Student: How can a binder grip a patch of small, nonpolar side chains ringed by charges? That is the problem at this site on methylthioribulose-1-phosphate dehydratase from a Planctomycetota bacterium.

The target is: MSDAILTALAGEAARLAGLGLMACTGGNLSAVIEREPLIVAMSPSGVDKGQLKPADFIRVGRDAKALPPETRKPSDEALVHLRIYQATGAQAVCHGHPPHAVALSMDAGPRIEMRGIEMMKALSGTTTHLCERTLPVVENSQDMEELTARVLAARIEHMPAVLVRGHGVYAWGANVRDAARHLETVEWLCRVLLLMRSTGIALGALAPPVRESGGPEVRKSHG

The starting minibinder, of 64 residues, is: MVEVEVKEVDRQKGARVTKLKIDESDLEELEYEEGNTLYVFRNDKGELEAFFDDPNSRVVKLKQ

The two are predicted to dock like this:
């Protein structure tokens, strides 16, 4: 069981790093090994995510600390991952620094709205472009408990991600592949939205206007 | 209900220290221990949720 999970983590870390989403040792990812007690496989701090092997992942407990006899340190952001697992049914979390999402966050309000974009279907539970979705944006903090509280507070049904202004994205999913896809999808959508904003293209309405054909005119009522 | 000093966290404005009345069963579910900071925030439905600064605690939706 954990060999397959560790292989998936290493594979998705390399793929995400190749896409530029975990550049410069930035980012971290984890997956649930066991829920009771909560044990998570977590990327180590300060390493190139593109070079991770299955053996490089650290077993981490509910306290966000490595389980003995492990002596390597997990990411300082491991706490955010552990709290997402405690607050949701997620089985994997991916955190990266996707540049278009980060750029858009610098000029966005607390919510980035999207509609009518086919790639939204890559978000778990979204089966049509004919919907509205919201990517929540929270303020960054170096206090991990406060950052965690903001991330949890901002989570929205049908959006398995939160954007941290000027920092990056926490995305989650039912497995490692889904969590990684959600991080990638959010970056892709933010890139599209940034391009639209940069060229003056606005989001359209979901439904076309209804046009009445040829019917009789109704007399105005008088007040 | 027990009055507890908490750190109320806003998505945008940061955190502030305040006092809230919290149901004793919620404190038990949180596994709350004196000496740790209890963090409280509102979710997207306006409901209060909490955890404290011990990672062993659970995230709990508070009774209103």
């Amino acid at each position: 069981m954990s060999d397959a999970i560790l292989t998936a983590l290493a594979g998705e870390a390399a793929r995400l790093a190749g896409l530029g989403l975990m550049a410069c040792t930035g980012g971290n990812l984890s997956a649930v090994i066991e829920r009771e007690p909560l044990i998570v496989a977590m990327s180590p701090s300060g390493v190139d995510k593109g070079q991770l092997k299955p053996a490089d992942f650290i077993r981490v407990g509910r306290d966000a600390k490595a389980l003995p006899p492990e002596t390597r340190k997990p990411s300082d952001e491991a706490l955010v991952h552990l709290r997402i697992y405690q607050a949701t049914g997620a089985q994997a979390v991916c955190h990266g620094h996707p540049p278009h999402a980060v750029a858009l966050s610098m000029d966005a309000g607390p919510r980035i709205e999207m509609r009518g974009i086919e790639m939204m279907k890559a978000l778990s539970g979204t089966t049509t472009h004919l919907c509205e979705r919201t990517l929540p944006v929270v303020e960054n903090s170096q206090d991990m408990e406060e950052l965690t509280a903001r991330v949890l507070a901002a989570r929205i049904e049908h959006m398995p991600a939160v954007l941290v202004r000027g920092h990056g994205v926490y995305a989650w999913g039912a497995n490692v592949r889904d969590a990684a896809r959600h991080l990638e999808t959010v970056e892709w959508l933010c890139r599209v939205l940034l391009l639209m904003r940069s060229t003056g293209i606005a989001l359209g309405a979901l439904a076309p206007p209804v046009r009445e054909s040829g019917g009789p005119e109704v007399r105005k009522s008088h007040g | 209900m027990v009055e507890v000093e908490v750190k109320e966290v806003d998505r945008q404005k940061g955190a502030r220290v305040t006092k809230l009345k919290i149901d004793e069963s919620d404190l038990e579910e949180l596994e709350y221990e004196e000496g740790n900071t209890l963090y409280v925030f509102r979710n997207d439905k306006g409901e209060l949720e909490a955890f404290f600064d011990d990672p062993n605690s659970r995230v709990v939706k508070l009774k209103q």

Tutor: Every structure and outcome here is computed, and none is measured. Substitutions are always in the binder, and each mutant is compared with the working design, the best so far.

Student: How would you categorise D53→F?

Tutor: Strongly affinity-reducing, as predicted, so D53 stays. This loop aspartate rests against target E145. With phenylalanine, the complex cannot be modelled reliably, so contacts offer no explanation.

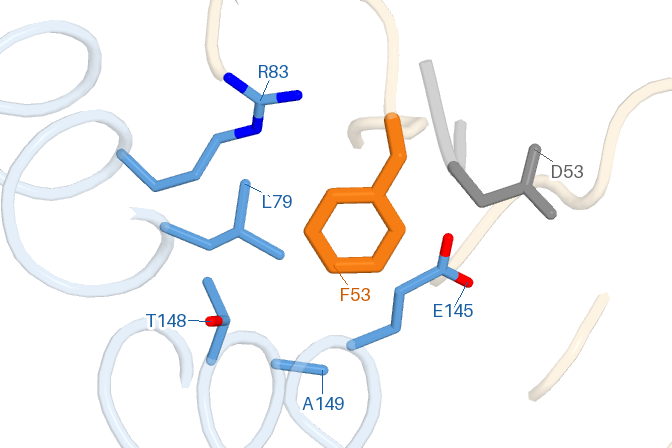
D53→F near target L79, R83, E145, T148 and A149, with the old side chain gray, the new one orange and target residues blue. Here and below, any dashes link polar atoms that lie close in one sampled model; only those that persist from model to model count as bonds in the text.

Student: What would you expect from F52→D?

Tutor: Expect stronger binding; this becomes the working design. Both residues hydrogen-bond to target R83 through the backbone of strand 4, so the contacts leave the gain unexplained. Perhaps an aromatic ring with nothing to grip is a liability.

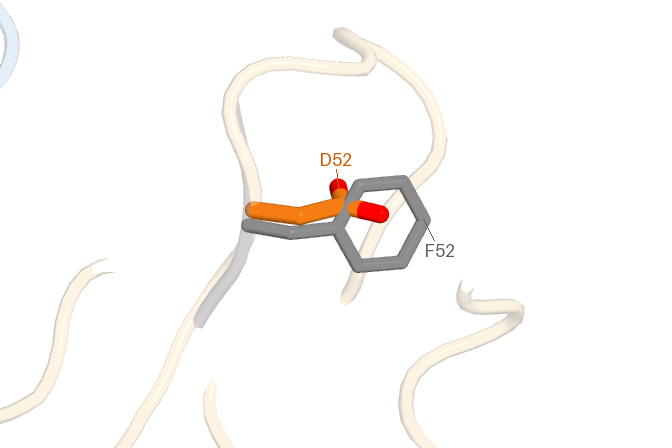
F52→D, with no target residue close enough to draw.

Student: Is R11→P/D53→S predicted to be an improvement?

Tutor: Yes, and both carry forward. In its loop, proline keeps the backbone hydrogen bond with target E139 and the packing against A153 and A154, adding V138. Arginine's hydrogen bond to target A153 goes, but so does its positive charge beside target R111, which may help. S53, like the aspartate here, only grazes target E145. Neither substitution can take sole credit.

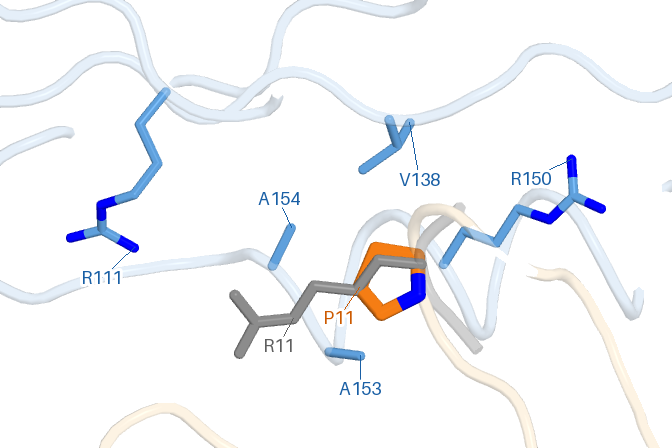
R11→P near target R111, V138, R150, A153 and A154.

Student: Does A15→S reduce affinity?

Tutor: No, predicted affinity stays about the same, and A15 remains. On strand 2, serine keeps the backbone hydrogen bond to target E146 and trades alanine's packing there for another hydrogen bond, apparently an even exchange.

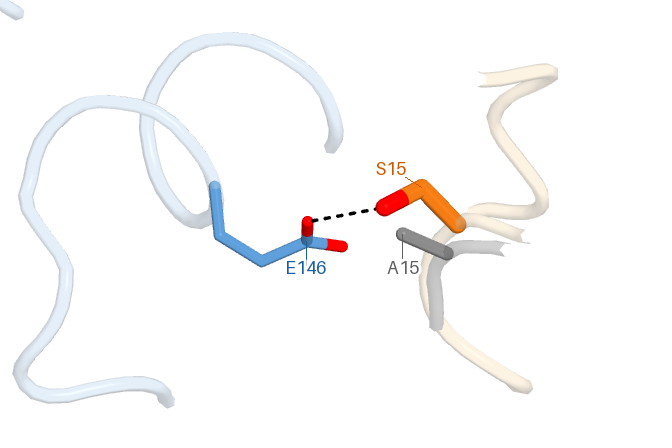
A15→S beside target E146.

Student: Is E31→Q/R42→V positive, negative or null for affinity?

Tutor: Negative, by prediction, so neither is kept. Loop residue E31 forms a salt bridge with target R62, whereas neutral glutamine finds no lasting partner. Position 42, on strand 3, only brushes target A153 either way. The lost bridge is a plausible cause, though the substitutions are not separated.

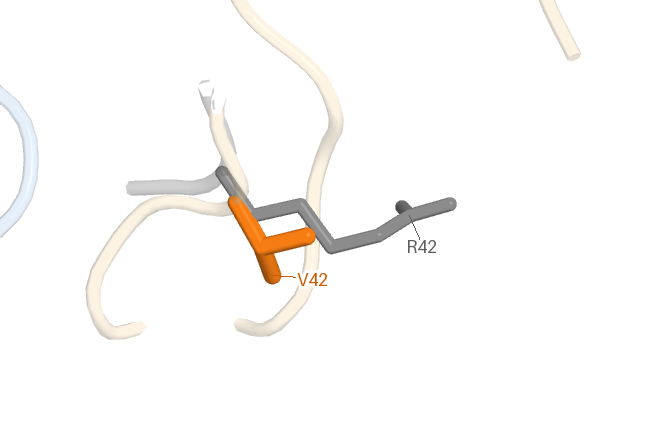
R42→V, with no target residue close enough to draw.

Student: Which category fits D44→Y/F51→H?

Tutor: Predicted to be sharply affinity-reducing, and the pair is dropped. F51, on strand 4, lies against target R83, E145, T148, A149 and L152, while loop residue D44 touches target I156 and hydrogen-bonds to the E157 backbone. The mutant has no dependable placement. Smaller, more polar histidine may cover the nonpolar patch poorly, but tyrosine could share the blame.

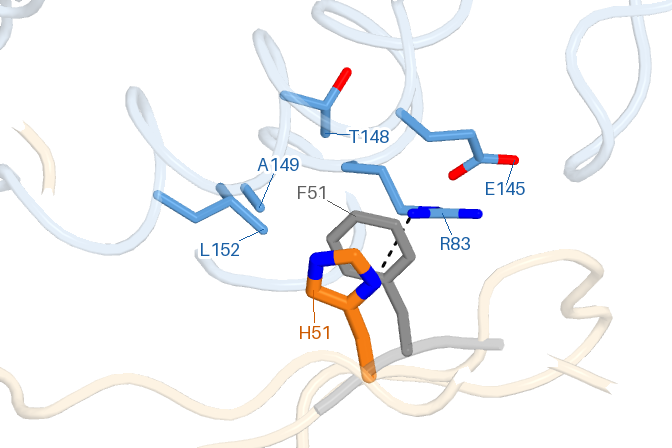
F51→H among target R83, E145, T148, A149 and L152.

Student: What should I expect with V9→E?

Tutor: Expect weaker binding, so valine stays. From strand 1 it touches target A149 and R150. Glutamate keeps only the A149 packing and brings negative charge near target E146, probably causing repulsion. The neighbouring binder loop also loses its hydrogen bonds to target V137 and E139.

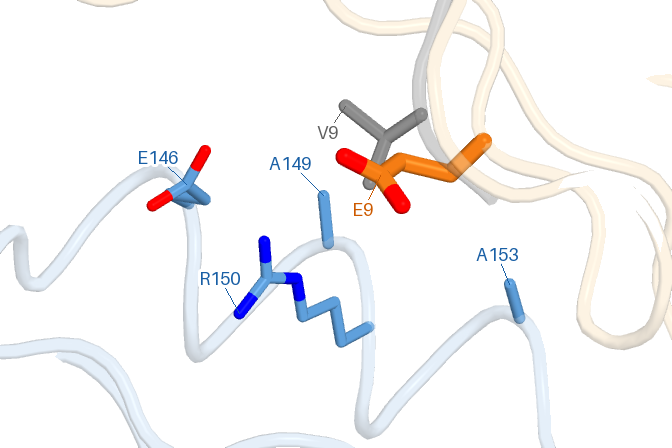
V9→E near target E146, A149, R150 and A153.

Student: Would Y39→R/S57→A improve on the working design?

Tutor: No, it is a large predicted step backward, and is set aside. On strand 3, tyrosine's packing against target E145 and E146 gives way to a salt bridge with E146. Loop position 57 loses its backbone hydrogen bond to target R83, and binder F41 and F51 lose some packing. The new charge pairing seems poor compensation, though either substitution could be responsible.

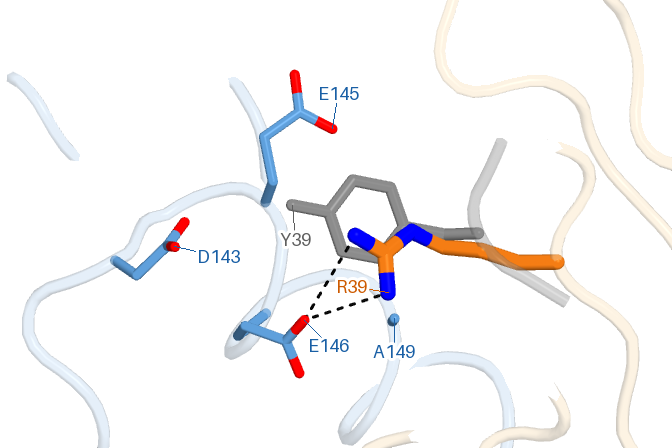
Y39→R near target D143, E145, E146 and A149.

Student: Does P11→V/V59→E lower affinity?

Tutor: Yes, greatly in the prediction, so both are rejected. No reliable complex emerges. Proline may hold its loop in shape against target V138, A153 and A154, while loop residue V59 nestles against target R83, Q86 and L152, where burying a charge could be costly. The two effects cannot be disentangled.

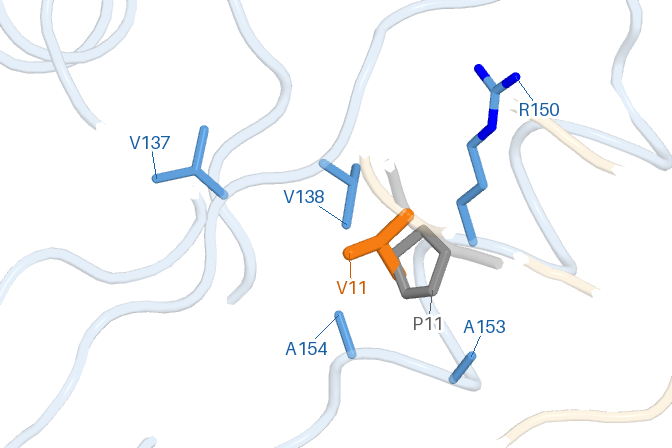
P11→V near target V137, V138, R150, A153 and A154.

Student: How do you rate D44→A?

Tutor: Positive for predicted affinity, and it joins the working design. Aspartate's contacts with target I156 and the E157 backbone give way to a hydrogen bond between the binder's backbone and that of target A153. A small, neutral residue may let the loop settle more comfortably near acidic E157.

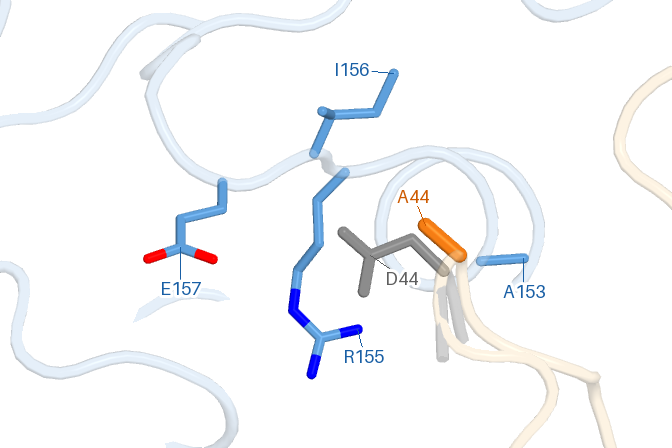
D44→A near target A153, R155, I156 and E157.

Student: How would you classify P11→D/V59→I?

Tutor: Affinity-reducing in the model; neither carries forward. Aspartate keeps the backbone bond with target E139 and the V138 contact, but leaves A153 and A154 for R150. Isoleucine exchanges target L152 for A87. Poorer coverage of that helix's nonpolar face, through either substitution, may explain the loss.

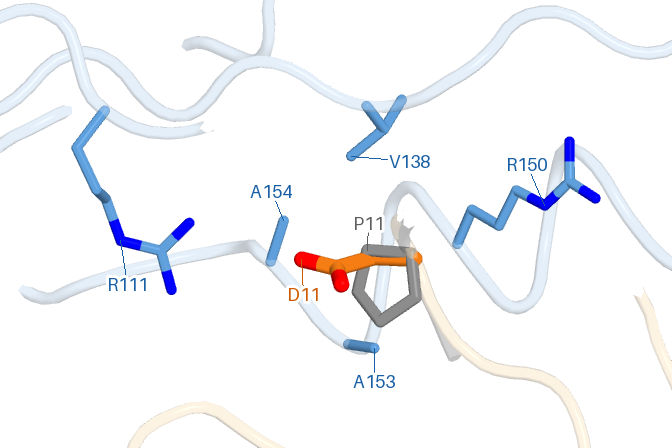
P11→D near target R111, V138, R150, A153 and A154.

Student: What would you expect of P11→Y?

Tutor: Expect much weaker binding, so proline stays. Tyrosine touches more of the target, adding P110, P136 and V137, but loses the backbone bond with E139. Binder Q12 and A44 also lose their hydrogen bonds to the target backbone. The bulky ring probably displaces the loop, costing more than its packing repays.

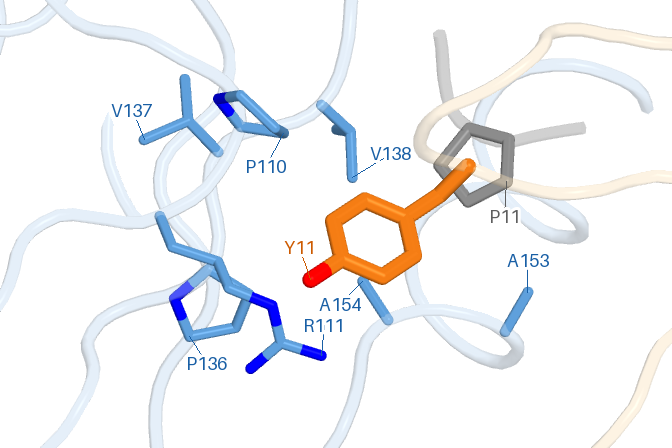
P11→Y among target P110, R111, P136, V137, V138, A153 and A154.

Student: Is F41→W/D52→A an improvement?

Tutor: Yes, a predicted improvement, and it becomes the working design. On strand 3, tryptophan covers target A149, L152 and A153 as phenylalanine does, perhaps more fully, since alanines leave room for a broad ring. A52 loses the backbone bond to target R83, and A44 its bond with target A153. Meanwhile, binder V9 reaches target R150, and V59 trades target L152 for A87 and a backbone bond to Q86. Credit belongs to the pair.

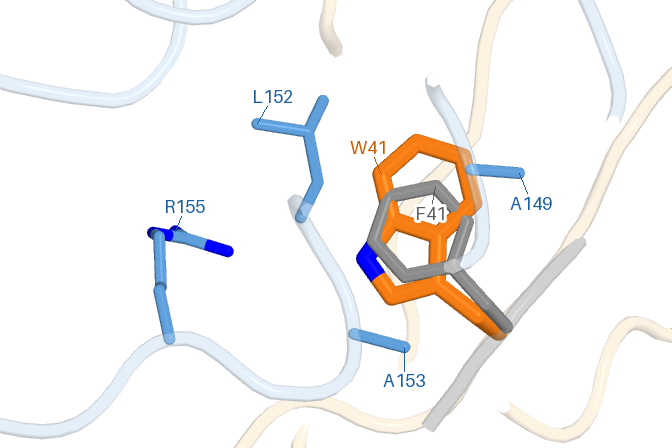
F41→W near target A149, L152, A153 and R155.

Student: Does E49→G reduce affinity?

Tutor: Yes, predicted affinity falls, so E49 remains. Its salt bridge from strand 4 to target R155 disappears, and glycine makes no consistent contact. Glycine's flexibility may also loosen the strand.

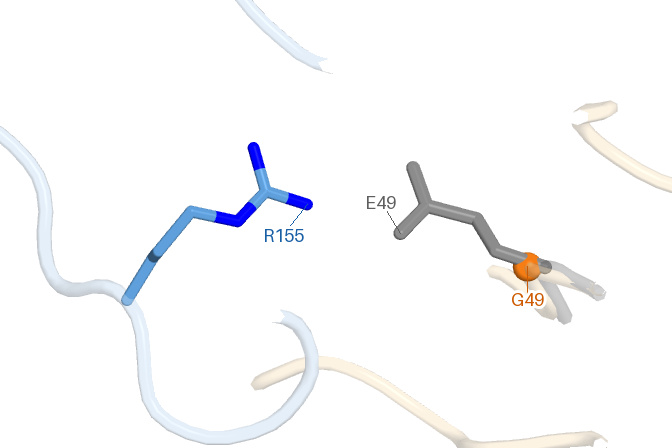
E49→G beside target R155.

Student: Is P55→Y positive, negative or null?

Tutor: Null for predicted affinity, most likely, so P55 stays. This loop proline touches target D63. Tyrosine adds target A64, L79 and E145 and a backbone bond to R83, while binder V59 loses its bond to target Q86. The contacts do not clearly explain why the wider reach brings no gain.

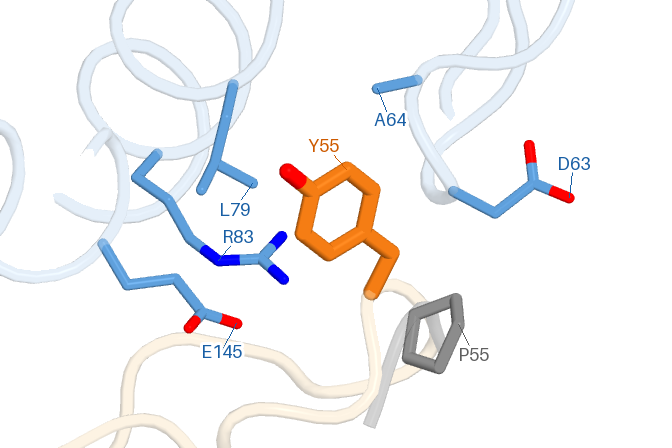
P55→Y near target D63, A64, L79, R83 and E145.

Student: Which design ranks highest overall?

Tutor: The one carrying R11→P/F41→W/D44→A/F52→A/D53→S relative to the start. It is predicted to bind far better than the starting design, with a confidently modelled interface.

Its sequence is: MVEVEVKEVDPQKGARVTKLKIDESDLEELEYEEGNTLYVWRNAKGELEAFASDPNSRVVKLKQ

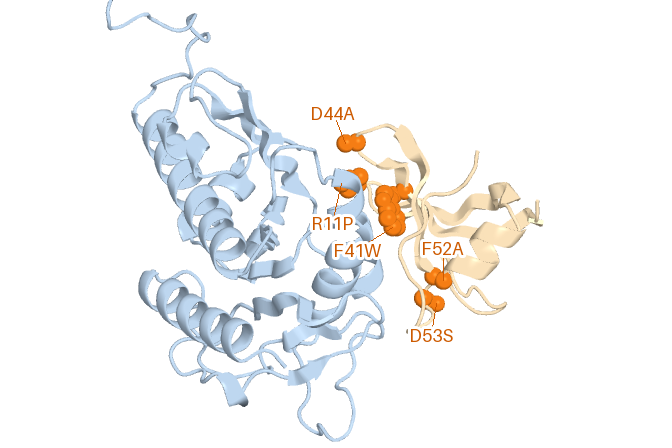
The final complex, with the target pale blue, the binder pale orange and side chains that differ from the start as orange spheres.

Student: What does this target want from a binder?

Tutor: The predictions favor nonpolar cover for the target helix from E145 to A154: compact V9 and P11, with aromatic Y39, W41 and F51. Around that core, they favor binder acids E31 and E49 facing target R62 and R155, and preserved backbone hydrogen bonds from P11 to target E139 and from S57 to target R83. Alanine suits binder position 44, small residues appear to suit 52 and 53, and valine remains the choice at 59. Several of these preferences rest on paired substitutions, so they are less certain.

The predictions argue against an acid at binder position 9, a bulky ring at 11 or 53, and glycine at 49. Extra contacts alone bring no assured gain, especially when they cost existing hydrogen bonds to the target's backbone.